A phenylalanine on a helix is the landmark of this site, which also includes other aromatic rings, several lysines and a strand near the start of the chain. The target is YoeB, a putative mRNA interferase from Bacteroidota, and the binder is a nanobody.

Target sequence: MSFGFTSQFKKDFKKLKSENSKLSSKVMELLFSIEDCLNRPLEGIGQPELLKGNLARCYSRRINQKHRLIYTYSSKDKIELISCYGHYSDK

Starting nanobody: QVQLQESGGGLVQAGGSLRLSCAASGSIADVFFITWYRQAPGKQREWVATMDWDDDVSYASSVEGRFTLSRDNAKNTVYLQMNSLKPEDTAVYYCNLLDESGQYWGQGTQVTVSS

Folding the sequences together gives this model.
């Protein structure tokens, strides 16, 4: 299994860290849960859900009330991390 | 596959210092995240610190100002310098690396801080 990190995810992670360093910890826990639940994409922490519309085939996990981790499975064993700052419905 | 071995734990009096090492069997230059966790008996695993790909480090509030995460890529080794140790720092400490192949865990090293 592998992770891909987009430039948007990296930019977002820096913003989370500057806002509250505990949010960095939450992102790390979500990544571990995604790997542990590779065959069960809607299980694990953060209330994972499959998104619709222009974010179809993307998954979301909750970082906190404001922020979501958005990611997709680019293959069975490869996950692309897309964003982790803000909420997709606020845009 | 990269294998991780922690060392440097032991028994220390409160107020003392320890330096933990995490030796990797392969290169750590391209890892995305380096994280230390700790787990005391009967408790959930607790996040301690994470270093990102730019070597920027985030610390848990319980250790900030006392612990320093660093690495030496030439030696493929990660360090956790722990100063001003308290009895509540007593735990098994684990290092974790996350790269594009996934995450890797060490077996842990025991730190015991006596009052």
């Amino acid at each position: 299994m592998s992770f891909g990190f987009t430039s948007q995810f990296k930019k977002d992670f820096k913003k989370l860290k500057s806002e509250n360093s505990k949010l960095s910890s939450k992102v790390m826990e979500l990544l571990f849960s995604i790997e542990d639940c590779l065959n069960r994409p809607l299980e694990g922490i953060g209330q994972p859900e499959l998104l619709k519309g222009n974010l179809a085939r993307c998954y979301s996990r909750r970082i906190n009330q404001k922020h979501r981790l958005i990611y997709t499975y680019s293959s069975k064993d490869k996950i692309e991390l897309i964003s982790c700052y803000g909420h997709y419905s606020d845009k | 596959q990269v294998q991780l071995q922690e060392s440097g734990g032991g028994l220390v009096q409160a107020g003392g210092s320890l330096r933990l090492s995490c030796a990797a069997s392969g290169s750590i230059a391209d890892v995305f995240f380096i994280t230390w966790y700790r787990q005391a008996p009967g408790k959930q695993r607790e996040w301690v610190a994470t270093m990102d790909w730019d070597d920027d480090v985030s610390y848990a509030s319980s250790v900030e100002g006392r612990f320093t995460l660093s690495r030496d890529n030439a030696k493929n080794t990660v360090y956790l310098q722990m100063n001003s140790l308290k009895p509540e720092d007593t735990a098994v400490y684990y290092c974790n690396l996350l790269d594009e192949s996934g995450q890797y865990w060490g077996q842990g090293t025991q730190v015991t801080v006596s009052s």

Numbering is sequential along each chain, with no antibody scheme applied. Both chains have a Phe32, and the target's is the landmark. Every structure and outcome here is computed, and none has been checked by experiment. Each mutant is made from the running best and compared with it.

## Positions 54 and 101

How would D54Y and S101Y together change the binder's engagement with the target? Predicted engagement weakens greatly. Beforehand, Asp54 in the binder's CDR2 forms a salt bridge with target Lys14, while Ser101 in CDR3 grazes target Met1 and Ser2. The mutant cannot be placed reliably on the target, so there are no new contacts to interpret, and neither tyrosine can be blamed alone.

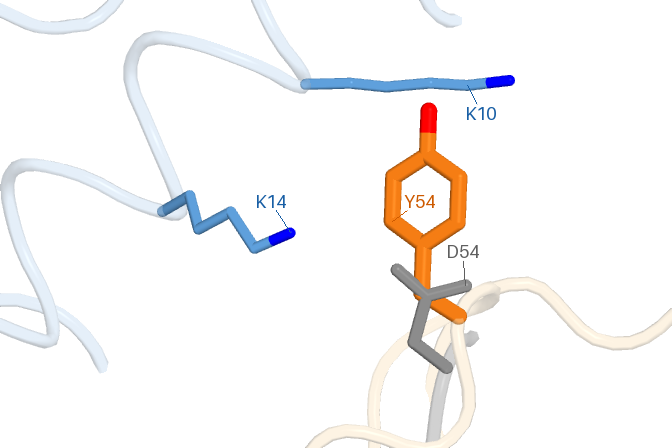
D54Y near target Lys10 and Lys14, with the old side chain gray, the new one orange and target residues blue. Throughout, dashed lines are the polar contacts of just the one model drawn; the discussion ignores those that don't recur across predictions.

## Position 101

If S101G were made, would binding suffer? No, it is predicted to improve, and this mutant becomes the running best. The binder's serine only brushes target Met1 and Ser2, and glycine just brushes Met1. These contacts do not explain the gain, though glycine may let CDR3 bend more comfortably.

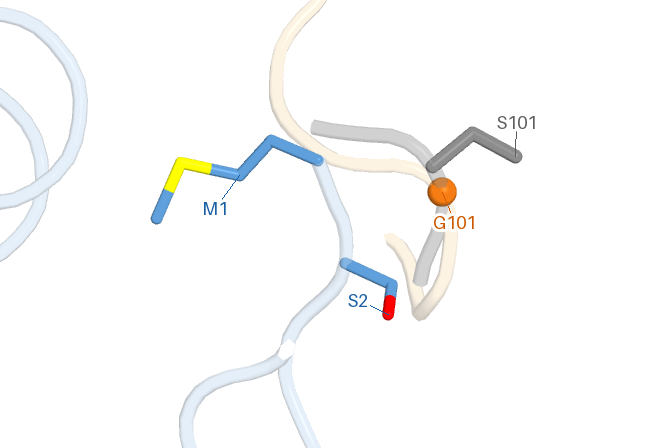
S101G beside target Met1 and Ser2.

## Position 33

Does F33M weaken or strengthen binding? It sharply weakens predicted binding. Phe33 in the binder's CDR1 rests against target Phe13, Met28 and Leu31, and methionine loses Leu31. Binder Asn96 also leaves target Phe32, although CDR2 gains polar contacts with target Lys17. A flexible chain probably fills this hydrophobic patch less well than a ring.

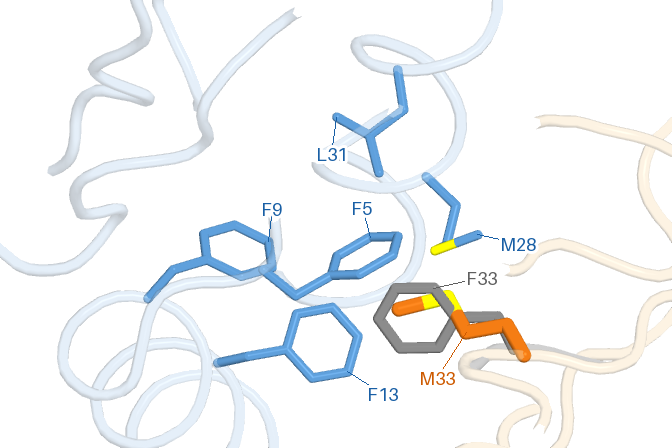
F33M among target Phe5, Phe9, Phe13, Met28 and Leu31.

## Position 103

Is the binder worse after Q103F than the running best? No, it is predicted to bind better, and Phe103 is kept. In the binder's CDR3, Gln103 lies against target Phe32 and Glu35 and hydrogen-bonds to the glutamate. Phenylalanine gives up that bonding but also reaches target Phe3 and Leu31, taking over the leucine from binder Phe33 and Leu98. Covering this nonpolar surface seems worth the trade, and new polar contacts elsewhere may help.

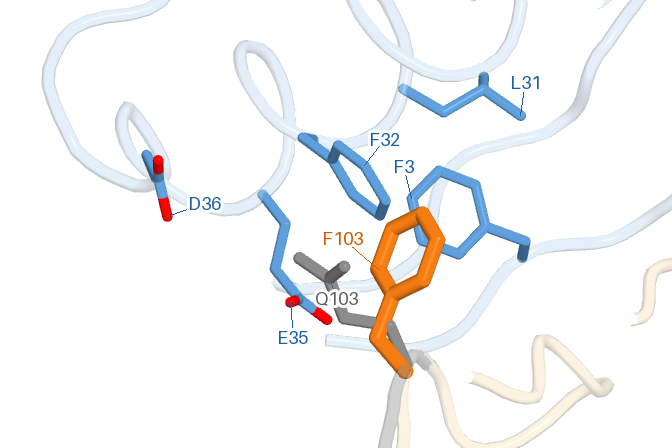
Q103F with target Phe3, Leu31, Phe32, Glu35 and Asp36.

## Positions 53 and 101

Can you tell whether W53Q with G101S improves or worsens binding? The pair makes predicted binding much worse. Trp53 in the binder's CDR2 spreads across target Lys10, Phe13 and Lys14, whereas glutamine offers only a hydrogen bond to Lys10. The restored serine skims target Met1 and Ser2, as glycine does. Losing the broad ring is a plausible cause, but the mutant also undoes an earlier gain.

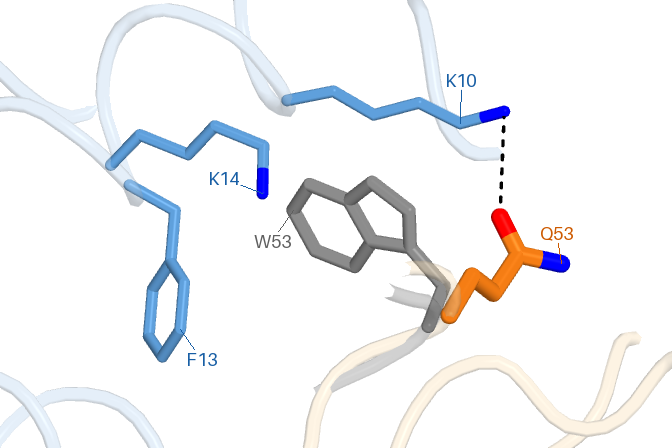
W53Q facing target Lys10, Phe13 and Lys14.

## Position 56

Does D56N make the binder stick better? No, modelled binding falls steeply. Asp56 in the binder's CDR2 forms a salt bridge with target Lys14, while the neutral asparagine hydrogen-bonds through its backbone to target Lys17. Binder Asp52 loses its bridge to Lys14 too. Since the side chains are nearly the same shape, the missing charge is the likely cause.

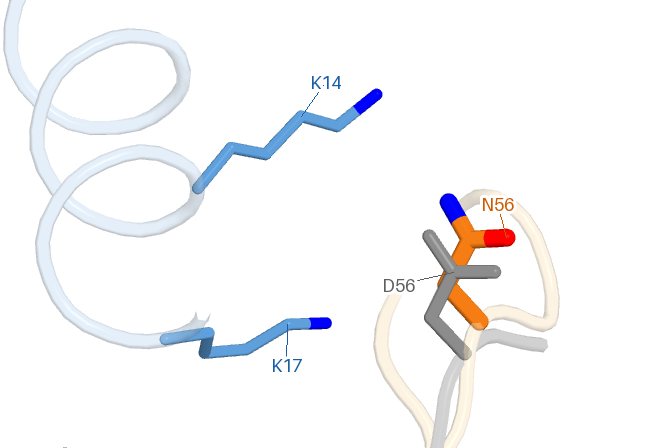
D56N near target Lys14 and Lys17.

## Positions 52 and 102

How would D52S and G102R together change engagement? They strengthen it in the prediction, and both are carried forward. In the binder's CDR2, Asp52 bridges target Lys14 and Lys17; serine instead touches target Phe13 and hydrogen-bonds to Lys17. Binder Asp54 and Asp56 switch their salt bridges from Lys14 to Lys17.

In CDR3, Gly102 makes only glancing contact, but arginine lies against target Ser2 and hydrogen-bonds to the backbone of Met1. Binder Gly101 gains a backbone-to-backbone hydrogen bond with target Phe3. Either substitution, or both, could account for the improvement.

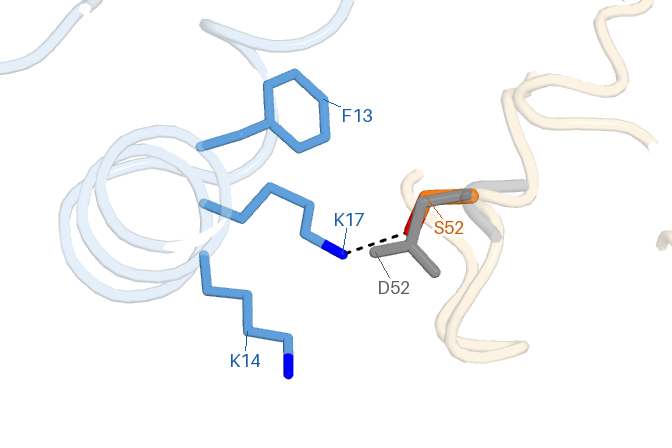
D52S with target Phe13, Lys14 and Lys17.

## Position 101 again

If G101R were made, would binding suffer? Yes, the predicted loss is large. The backbone hydrogen bond from binder Gly101 to target Phe3 disappears, and arginine merely skims target Met1, Ser2 and Phe3. Binder Arg102 also slips off Ser2. Given that glycine beats serine too, a side chain here probably hinders the loop's approach to the target strand.

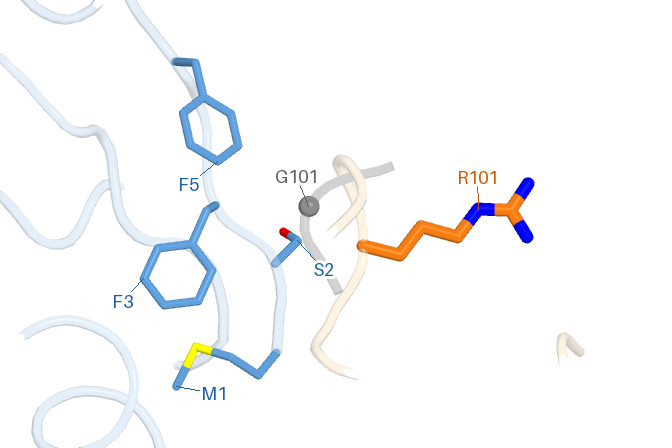
G101R beside target Met1, Ser2, Phe3 and Phe5.

## Position 99

Does D99I weaken or strengthen binding? It strengthens predicted binding, so Ile99 joins the running best. Neither aspartate nor isoleucine at this position in the binder's CDR3 keeps a consistent hold on the target. The contacts offer no explanation, though an effect on loop shape is possible.

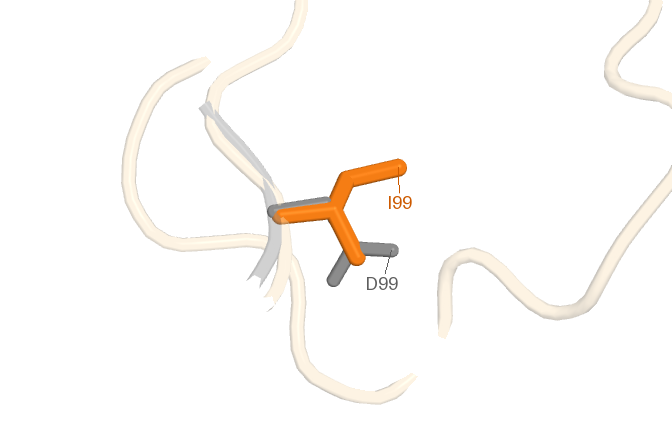
D99I, with no target residue close enough to be drawn.

## Position 50

Is the binder worse after T50A? Yes, it is predicted to bind much worse. Thr50 in the binder's CDR2 only grazes target Ser24 and Met28, and alanine makes no lasting contact. Nearby, binder Trp47 leaves target Lys22, and binder Ser58 loses its hold on target Ser21. The branched threonine may matter chiefly by supporting its neighbors.

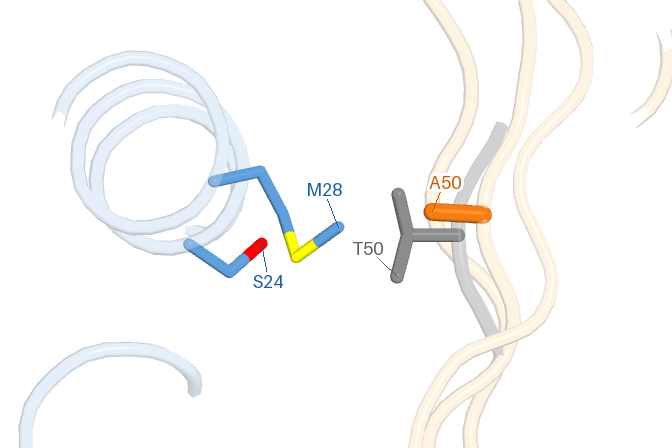
T50A near target Ser24 and Met28.

## Position 52

Can you tell whether S52Y improves or worsens binding? It worsens it in the prediction. Binder Ser52 touches target Phe13 and hydrogen-bonds to Lys17, while tyrosine lies against both and hydrogen-bonds to target Ser24 instead. However, binder Phe33, Trp47 and Ser58 lose interactions with target Leu31, Lys22 and Ser21, respectively. The larger residue seems to gain local contact by displacing its surroundings.

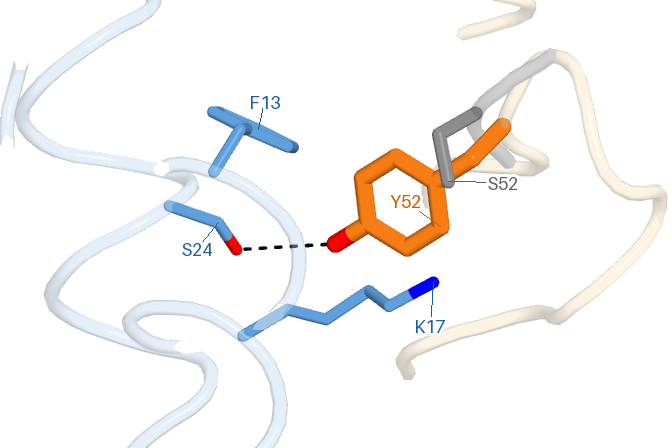
S52Y among target Phe13, Lys17 and Ser24.

## Position 54

Would D54L help the binder hold on? No, predicted binding is far weaker. Leucine still rests against target Lys14, as binder Asp54 does, but cannot make the salt bridge to target Lys17. This suggests that the position needs its negative charge, which would also fit the earlier mutant carrying D54Y.

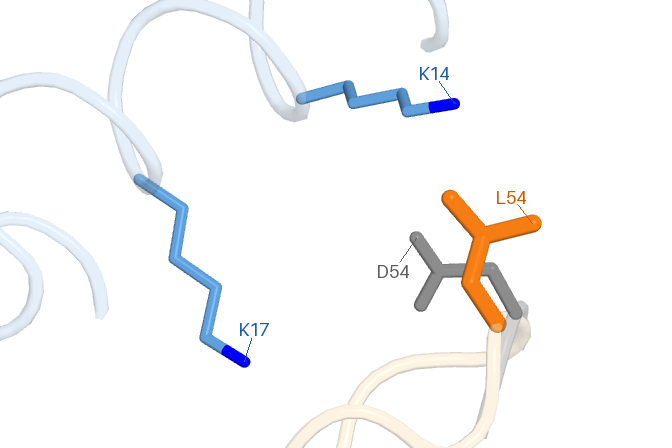
D54L beside target Lys14 and Lys17.

## Position 53

How would W53M change engagement with the target? Modelled engagement drops sharply. Binder Trp53 covers target Lys10, Phe13 and Lys14, but methionine settles on none of them, and binder Phe33, Trp47 and Asp54 lose contacts as well. Neither methionine nor the earlier glutamine reproduces that coverage, which probably takes a broad, flat ring lying along the phenylalanine and the lysines' carbon chains.

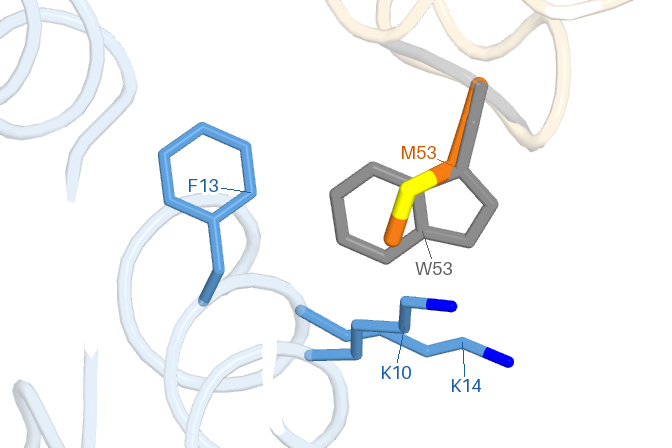
W53M facing target Lys10, Phe13 and Lys14.

## Position 103 again

If F103Y were made, would binding suffer? Yes, it is expected to weaken. In the running best, binder Phe103 now touches target Phe3, Met28, Leu31 and Phe32. Tyrosine loses Met28, and binder Asn96 loses target Phe32. The added hydroxyl finds no hydrogen-bond partner on the target and may nudge the ring out of place.

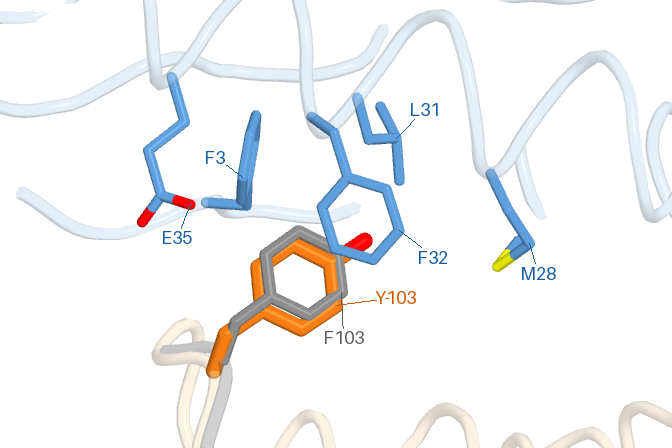
F103Y with target Phe3, Met28, Leu31, Phe32 and Glu35.

## Positions 33 and 56

Does combining F33M with D56N weaken or strengthen binding? It greatly weakens predicted binding, as each does alone. Binder Met33 again misses target Leu31, and binder Asn56 trades the salt bridge with target Lys17 for a backbone hydrogen bond. Binder Asp54 loses its bridge to that lysine too. A new salt bridge from binder Arg45 to target Glu29 apparently cannot compensate.

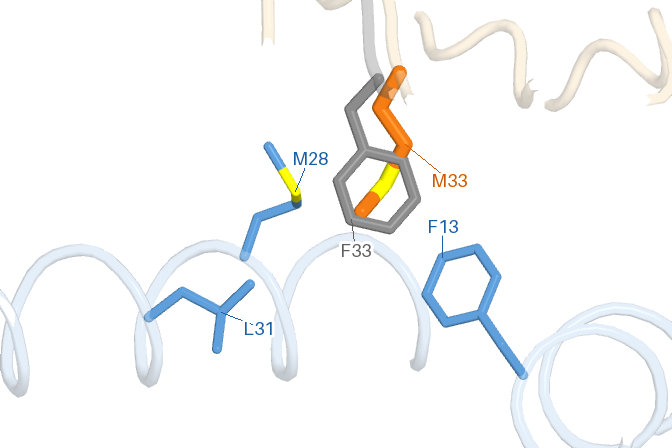
F33M against target Phe13, Met28 and Leu31.

## Position 96

Is the binder worse after N96W? Yes, predicted binding is much poorer. Asn96 in the binder's CDR3 touches target Phe32, and so does tryptophan. However, binder Trp105 loses that ring, binder Phe103 loses target Met28, and binder Arg102 loses its hydrogen bond to target Met1. The bulky side chain probably crowds a loop that already fits.

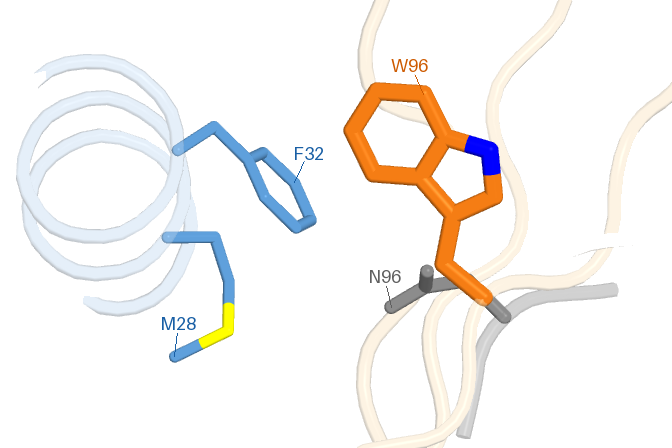
N96W next to target Met28 and Phe32.

## Another ring at position 103

Can you tell whether F103W improves or worsens binding? Computed binding worsens. Tryptophan keeps the binder's contacts with target Phe3, Leu31 and Phe32 and adds a hydrogen bond to target Glu35, but it misses Met28, just as tyrosine does. Together with the original glutamine, these variants suggest that a snug nonpolar fit counts for more here than bonding to the glutamate.

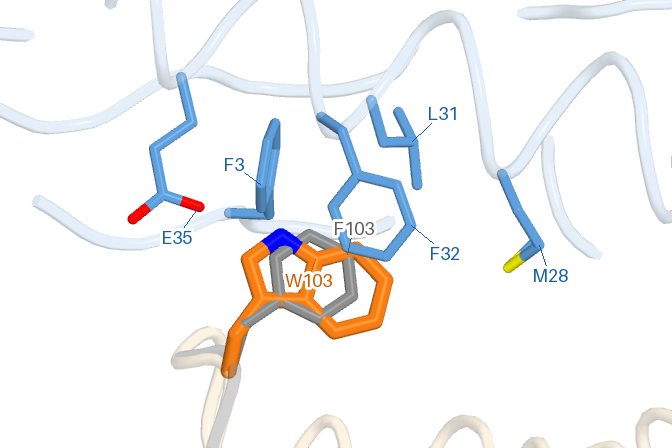
F103W with target Phe3, Met28, Leu31, Phe32 and Glu35.

## Position 98

Does L98R make the binder stick better? No, predicted binding declines heavily. Leu98 in the binder's CDR3 rests on target Phe5, and arginine reaches both Phe5 and Phe3. Elsewhere some contacts form, but binder Phe32, Phe33 and Trp47 lose target Phe9, Leu31 and Lys22, respectively. A long, charged side chain is probably costly to bury here and may shift the whole fit.

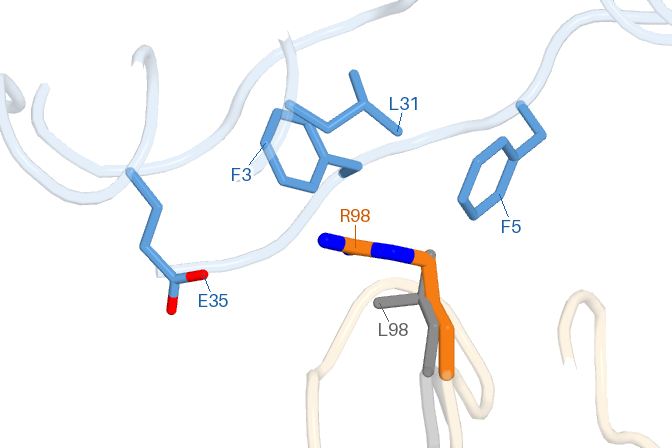
L98R among target Phe3, Phe5, Leu31 and Glu35.

## What this target wants

The best design overall carries D52S, D99I, S101G, G102R and Q103F. It is predicted to bind far better than the starting nanobody, with a confidently modelled interface.

Final nanobody: QVQLQESGGGLVQAGGSLRLSCAASGSIADVFFITWYRQAPGKQREWVATMSWDDDVSYASSVEGRFTLSRDNAKNTVYLQMNSLKPEDTAVYYCNLLIEGRFYWGQGTQVTVSS

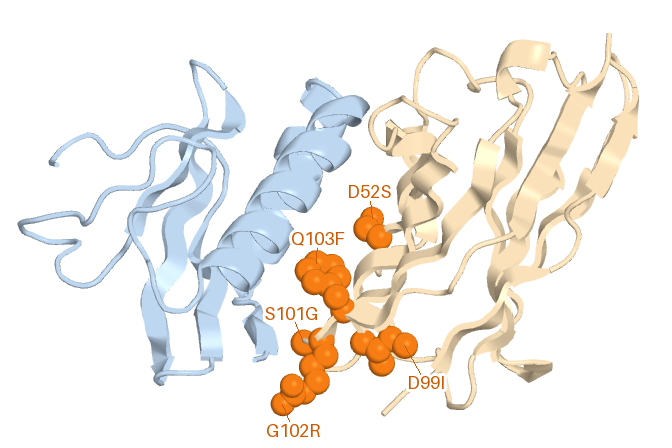
The whole final complex, with the target pale blue, the binder pale orange and side chains that differ from the start as orange spheres.

The predictions favor well-fitted rings on the target's hydrophobic face: binder Phe33 against target Phe13, Met28 and Leu31, binder Trp53 across target Lys10, Phe13 and Lys14, and binder Phe103 among target Phe3, Met28, Leu31 and Phe32. Binder Leu98 adds nonpolar contact with target Phe5. Binder Phe32, Tyr37, Trp47, Ser58 and Trp105 also line the interface, though none is varied here.

Near target Lys17, the predictions favor negative charges at binder positions 54 and 56, with a small serine at 52. Along the start of the target chain, they favor binder Gly101 pairing with the backbone, next to Arg102, whose benefit is seen only together with Ser52. Binder Thr50 and Ile99 are preferred despite little or no direct contact.

On these predictions, the changes to avoid in the binder are replacing the rings at 33 and 53 with flexible chains, neutralizing 54 or 56, trimming 50, putting arginine at 98, and adding bulk at 52, 96, 101 or 103. A side chain that reaches more of the target can still lower predicted binding when its neighbors lose their grip.